# A nanobody against bacterial holo-[acyl-carrier-protein] synthase

A tryptophan sits on a helix of bacterial holo-[acyl-carrier-protein] synthase, among arginines and close to an accessible strand edge. This site is the target of the nanobody followed here. All structures and binding effects are computed rather than measured, so they may be mistaken.

Target sequence: MIKGIGIDIVRIARMEQAIARWGTPFLTRIFHPEEIAYSQRQARPGQHFSARFAAKEALLKSLQTGIGSGIAWREIVVRTAPNGAPRLDLQGKARCIAEARGVRQIYLSLSHDQDYAIAQVILEGENR

Starting nanobody: QVQLQESGGGLVQAGGSLRLSCAASRSISSRYDTNWYRQPPGMQRELVATIFPNDLTMYADSVKGRFTISRDRARNTVYLQMNSLKPEDTGVYYCNAESMYYDPNDEYQYWGQGTQVTVSS

Co-folded model of the target and the binder:
Amino acid sequence: MIKGIGIDIVRIARMEQAIARWGTPFLTRIFHPEEIAYSQRQARPGQHFSARFAAKEALLKSLQTGIGSGIAWREIVVRTAPNGAPRLDLQGKARCIAEARGVRQIYLSLSHDQDYAIAQVILEGENR
Amino acid sequence: QVQLQESGGGLVQAGGSLRLSCAASRSISSRYDTNWYRQPPGMQRELVATIFPNDLTMYADSVKGRFTISRDRARNTVYLQMNSLKPEDTGVYYCNAESMYYDPNDEYQYWGQGTQVTVSS
């Protein structure tokens, strides 16, 4: 049973500008260390940071909630399998909310062009 | 459309305090960063402080420890508490909202009209 769907689109240039303005303090408050390490190794780190930020928002939309619910951005973690496939790992309050909603599987898809990064999240759970 | 309205500016002696307010015509705190910029006399506009949707706050080095940005979500208002004011803090202070997101129904940024802050020595 689909428990929720979320999508979001992030402007890559705006993410790059925020990173240039505020640096590491900005990154460490939003992204998990693994997300930072992965993104910084890429040819265009801003694309990867933007995709991960879009994934966090898409996850929040799929739960019909927002950051004001006490969820920290860092709790919504994009991990990358050895084959490059992205997946979401929820920690802390984000995990608790998803479990309370009966979510059992989280599907994530990422894409981008030169200007935008997009993420889509589908939540699946038990019938009932 | 979003309208931003600043208030709270004025004349104050060095060492004094002011609180600026930026009221938005509707809720934008979930999708926009809210920024305070200032433009000193004869100089370019500079970023002073930012509050993000998750309430993360960031400050320019020149104001860190003296200025505090905060928000009242119920009133759609962002504040800048300015303590230990110095003559170099003089300028027009602008509220700005910027979004990292694409939304066809909204602009990517909005500006207020500015409020004058004058710090006398």

Numbering runs sequentially along each chain, not by an antibody scheme. Every replacement is in the nanobody, and each step is compared with the parent, the best design so far.

Initially, the nanobody's CDR2 covers the target's Trp22 and Phe26. CDR3 pairs its backbone with the target's Ile9 and Arg11, while Arg31 in CDR1 forms salt bridges with the target's Asp8 and Glu57.

## CDR2 and the helical face

Step 1 combines N54S, L56M, S99T and Y108D, and the modelled interaction stays about level. In CDR2, Met56 reaches the target's Phe26 and Ile30 as well as Arg29, but Ser54 leaves the target's Trp73. In CDR3, Thr99 and Asp108 both engage the target's Arg14. Gains may offset losses, and the parent stays.

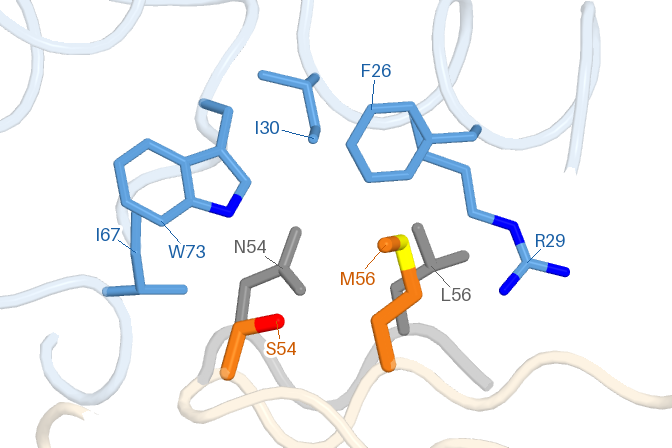
L56M and N54S near target Phe26, Arg29, Ile30, Ile67 and Trp73, with old side chains gray, new ones orange and target residues blue. Each close-up shows one of several predicted models, with close polar atoms joined by dashes; some don't hold up in repeat predictions, and the text doesn't count them.

With L56M and D103K in step 2, the modelled interaction gets much stronger. Flexible Met56 again spreads over the target's Phe26, Arg29 and Ile30. In CDR3, Asp103 only grazed the target and Lys103 makes no lasting contact, while Tyr108 gains a hydrogen bond to the target's Tyr116. Since Met56 made the same contacts in step 1, it cannot take sole credit. Both replacements carry forward.

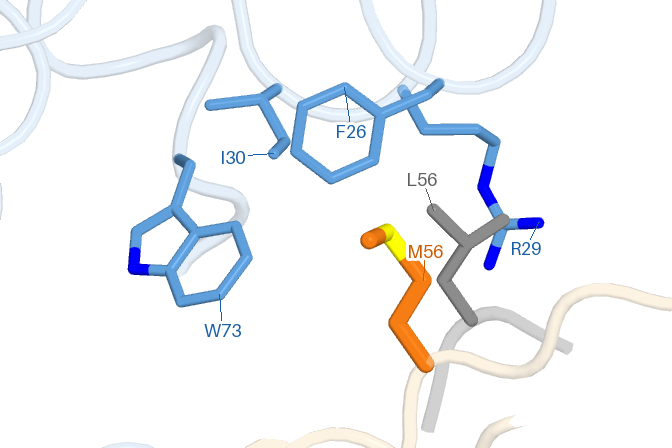
L56M beside target Phe26, Arg29, Ile30 and Trp73.

Step 3 tries N54A and S99R, giving a much weaker modelled interaction. Ala54 still lies against the target's Ile67 and Trp73. Arg99, however, lacks serine's backbone hydrogen bond to the target's Arg11, and Tyr102 loses its backbone pairing with the target's Ile9. A long cation among arginines may disturb CDR3.

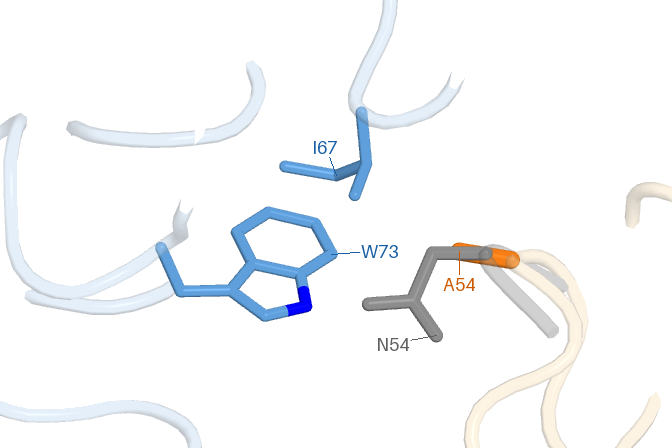
N54A with target Ile67 and Trp73.

D33E, N54S, M58F and E98D make up step 4, and the modelled interaction strengthens. Phe58 covers the target's Trp22, Pro25, Phe26 and Arg29 as methionine did, now with a rigid ring suited to aromatic neighbours. Shorter Asp98 bridges the target's Arg11 and Arg14 instead of Arg14 and Arg21. Glu33 retains a salt bridge to the target's Arg14, and Ser54 keeps contact with the target's Trp73 alone. All four enter the parent, their contributions unresolved.

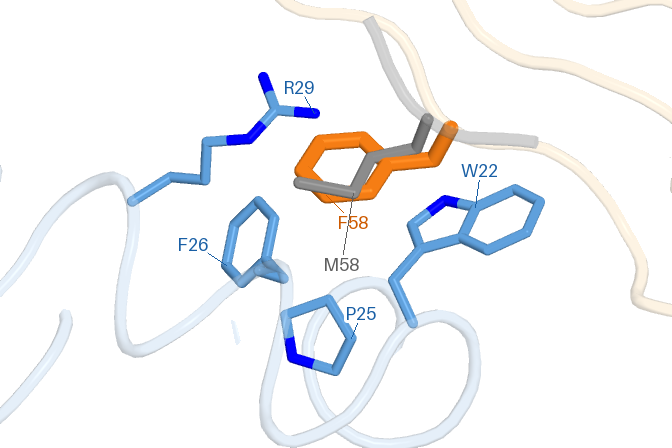
M58F against target Trp22, Pro25, Phe26 and Arg29.

## The charged residues around CDR3

Step 5 brings T50E, S54A, T57Y and Y101L, with little change in the modelled interaction. Glu50 adds salt bridges to the target's Arg14 and Arg21. Leu101 preserves tyrosine's packing but has no hydroxyl for the target's Glu57, and Tyr57 loses threonine's backbone bond to the target's Arg29. The new charge pairs may merely compensate, and the parent is retained.

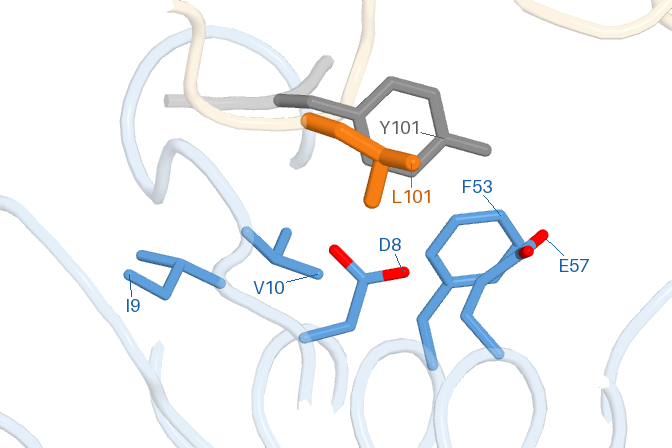
Y101L among target Asp8, Ile9, Val10, Phe53 and Glu57.

After T50S, Y59M and D98S in step 6, the modelled interaction is far weaker. Ser50 adds a hydrogen bond to the target's Trp22, and position 59 remains peripheral. Neutral Ser98 trades aspartate's salt bridges for a hydrogen bond to the target's Arg14, and Tyr102 again loses its backbone pairing. Removing an acid from this positive patch is a plausible cause.

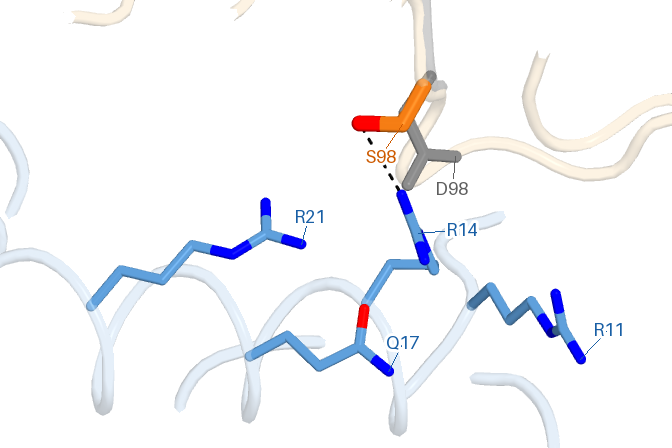
D98S near target Arg11, Arg14, Gln17 and Arg21.

## The aromatic patch and nearby loop positions

Step 7 introduces F52I, F58Y, S99T and D106S, and the modelled interaction weakens sharply. No reliable binding arrangement emerges, so new contacts cannot be read. In the parent, Phe52 and Phe58 both rest on the target's Phe26, and altering them together may unsettle that packing.

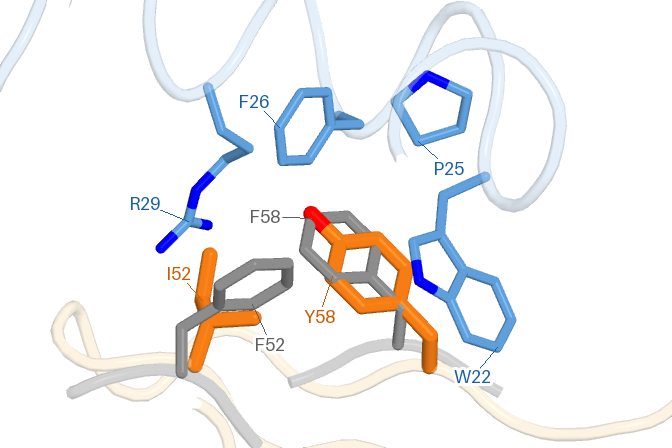
F58Y and F52I with target Trp22, Pro25, Phe26 and Arg29.

R31P, F58D and D106N follow in step 8, where the modelled interaction becomes much weaker. The nanobody's placement is uncertain. Proline cannot reproduce Arg31's salt bridge to the target's Asp8, and aspartate at 58 would put a charge against a largely nonpolar surface.

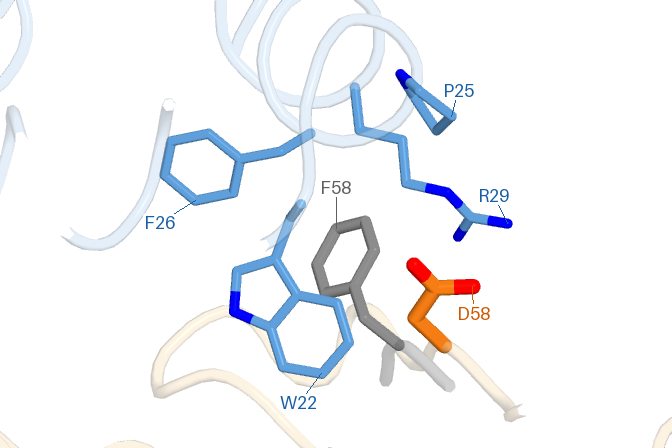
F58D beside target Trp22, Pro25, Phe26 and Arg29.

In step 9, P53A, D55G and S99T make the modelled interaction stronger. CDR2 positions 53 and 55 have no steady target contact before or after, and Thr99 keeps serine's backbone bond to the target's Arg11. The contacts do not explain the gain, though greater freedom in CDR2 might. All three pass into the parent.

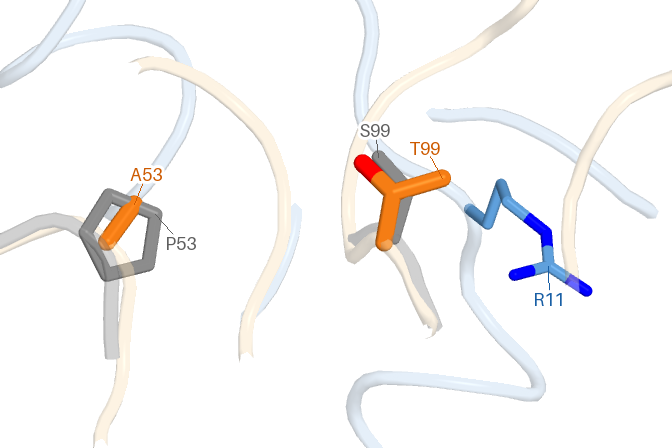
S99T and P53A, with target Arg11.

Step 10 makes R31K, E33D, F58P and D98G. The modelled interaction gets far weaker, and no dependable arrangement is found. The first two conserve charge, but Pro58 removes the ring beside the target's Trp22 and Gly98 removes the acid between its Arg11 and Arg14. Either loss could matter.

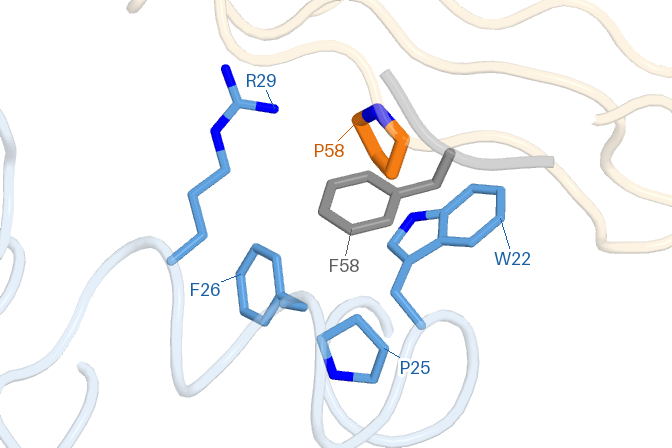
F58P near target Trp22, Pro25, Phe26 and Arg29.

For F58Y, Y59W and T99I in step 11, the modelled interaction is much weaker. The binding geometry is unresolved. The parent's Tyr59 only brushes the target's Trp22 and Thr99 binds through its backbone, so their contacts offer little explanation. Tyr58 adds a hydroxyl that may suit the patch poorly.

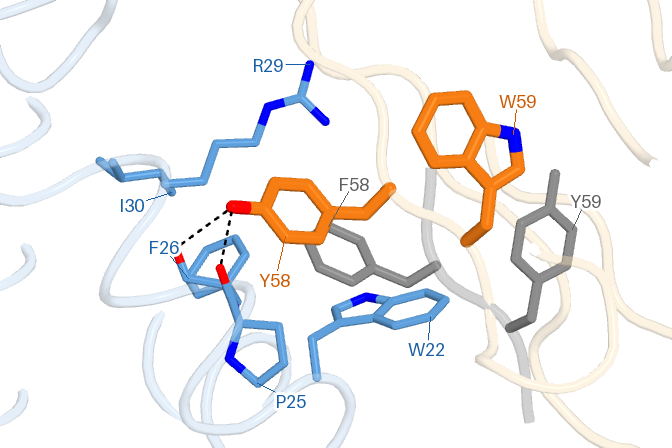
F58Y and Y59W with target Trp22, Pro25, Phe26, Arg29 and Ile30.

Step 12 pairs S54L and F58V with Y102L and Y108R, greatly weakening the modelled interaction. No trustworthy placement results. Valine offers less surface than Phe58, Leu102 lacks the ring that lay on the target's Ile9 and Tyr116, and Arg108 could repel the target's Arg11.

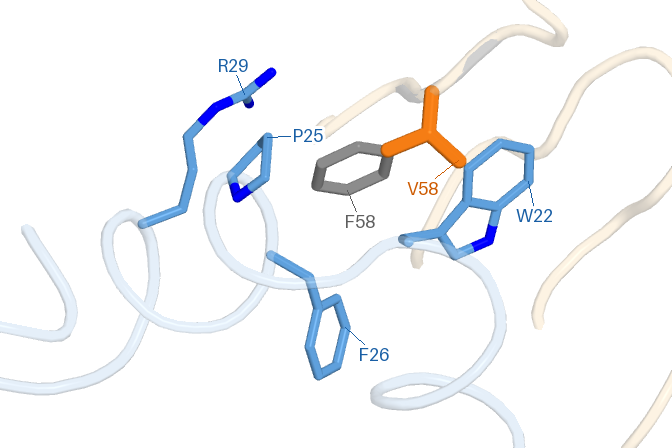
F58V, laid onto the parent's pose, with target Trp22, Pro25, Phe26 and Arg29.

## The strand edge and adjoining helices

Step 13 tests R31Q, M56Y, Y101N and Y108E, and the modelled interaction turns much weaker. Gln31 reduces the salt bridge with the target's Asp8 to a hydrogen bond, and Tyr56 exchanges the target's Ile30 for Trp73. Asn101 hydrogen-bonds to the target's Asp8 and Ile9 but abandons tyrosine's packing on Phe53 and Glu57. Glu108's new salt bridges to the target's Arg11 and Arg14 apparently cannot make up for these losses.

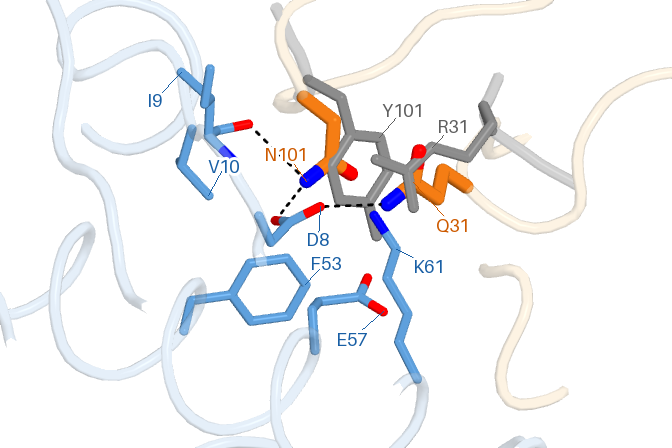
Y101N and R31Q near target Asp8, Ile9, Val10, Phe53, Glu57 and Lys61.

With E33V, F58L and M100I, step 14 yields a far weaker modelled interaction. Its geometry is too uncertain to interpret. The parent's Met100 reaches among the target's Arg14, Met15, Phe26 and Phe53, where branched isoleucine may fit less well. Val33 also forfeits a salt bridge, and Leu58 an aromatic ring.

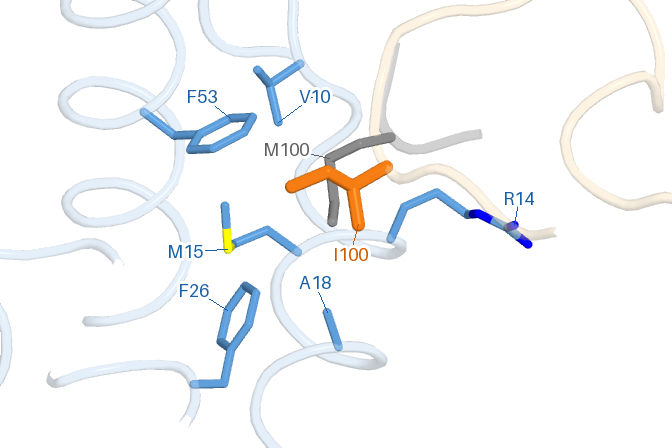
M100I among target Val10, Arg14, Met15, Ala18, Phe26 and Phe53.

Step 15 applies F52L, T57I, F58Y and Y108L, and the modelled interaction weakens substantially. Leu52 loses the target's Trp22, Tyr58 loses its Pro25, and Leu108 cannot hydrogen-bond to its Tyr116. Framework Leu47 also gives up a backbone bond to the target's Arg21. Together these suggest a looser fit.

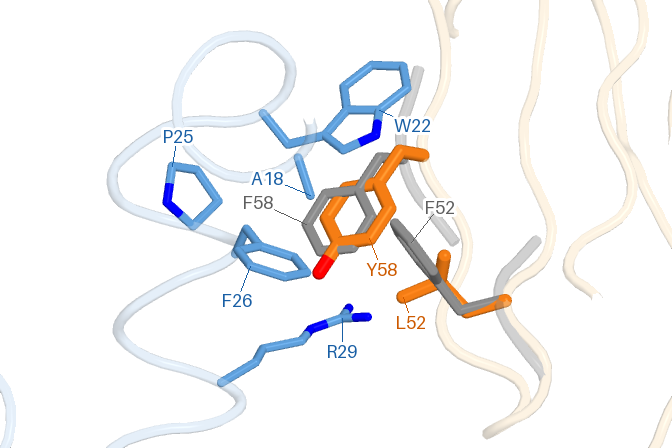
F58Y and F52L with target Ala18, Trp22, Pro25, Phe26 and Arg29.

T57V, F58Y and Y101W in step 16 leave the modelled interaction much weaker. Position 57 contributes little either way, and Tyr58 keeps phenylalanine's partners. Trp101 extends its packing to the target's Ile9 and Val10 but drops the hydrogen bond to Glu57, and Leu47's backbone bond disappears again. Broader contact need not mean a better fit.

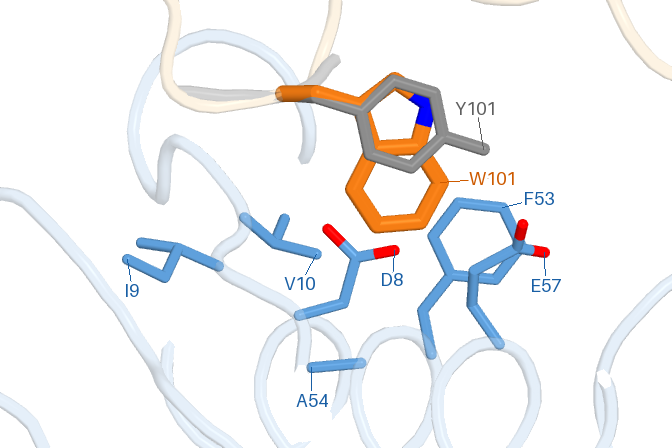
Y101W among target Asp8, Ile9, Val10, Phe53, Ala54 and Glu57.

Step 17 combines M56D, F58W, T99V and Y101W, and the modelled interaction gets far weaker. No convincing arrangement appears. Asp56 removes methionine's nonpolar contact with the target's Ile30, while the larger rings at 58 and 101 may crowd their sites.

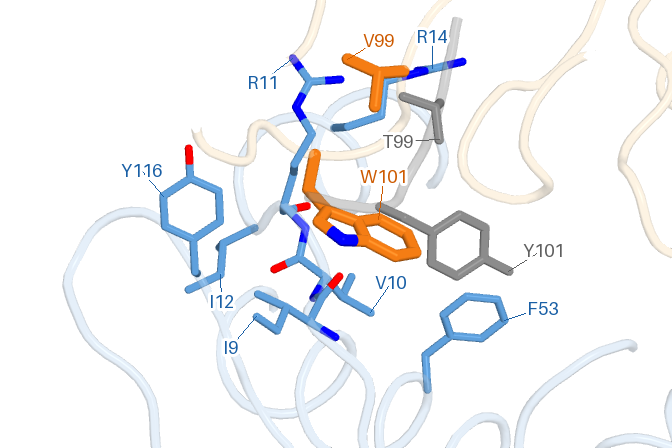
Y101W and T99V, laid onto the parent's pose, with target Ile9, Val10, Arg11, Ile12, Arg14, Phe53 and Tyr116.

## The whole interface

The best design comes from step 9 and carries D33E, P53A, N54S, D55G, L56M, M58F, E98D, S99T and D103K. Its interface is confidently predicted, and its modelled interaction is much stronger than at the start.

Final nanobody: QVQLQESGGGLVQAGGSLRLSCAASRSISSRYETNWYRQPPGMQRELVATIFASGMTFYADSVKGRFTISRDRARNTVYLQMNSLKPEDTGVYYCNADTMYYKPNDEYQYWGQGTQVTVSS

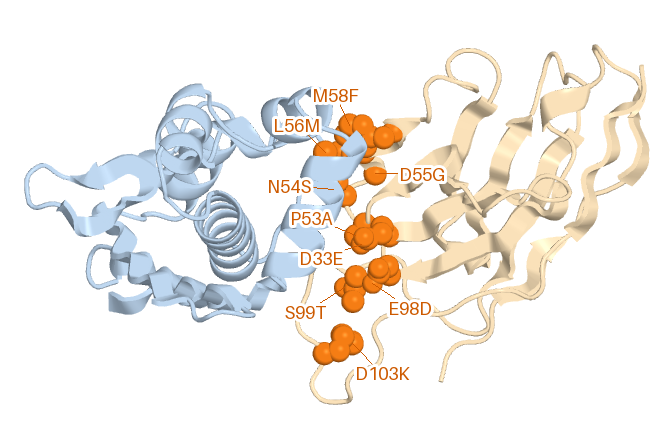
The final complex, with the target pale blue, the nanobody pale orange and side chains that differ from the start as orange spheres.

On the target's Trp22 and Phe26, the predictions favor nonpolar packing from the nanobody's Phe52 and Phe58, with Met56 reaching the target's Arg29 and Ile30. Methionine also serves at 58, but every variant replacing Phe58 fares much worse, even with tyrosine, although always alongside other replacements.

Around the target's Arg11 and Arg14, they favor acids at nanobody positions 33 and 98, serine or threonine at 99, and intact backbone pairing from Met100 and Tyr102 to the target's strand. Met100 and Tyr101 supply packing on the target's Phe53, with leucine apparently tolerated at 101, while Arg31 pairs with the target's Asp8.

The predictions argue against stripping the acid from 98, placing arginine at 99 or 108, and choosing a small polar residue or tryptophan at 101. They also give no support to adding salt bridges at the expense of existing packing.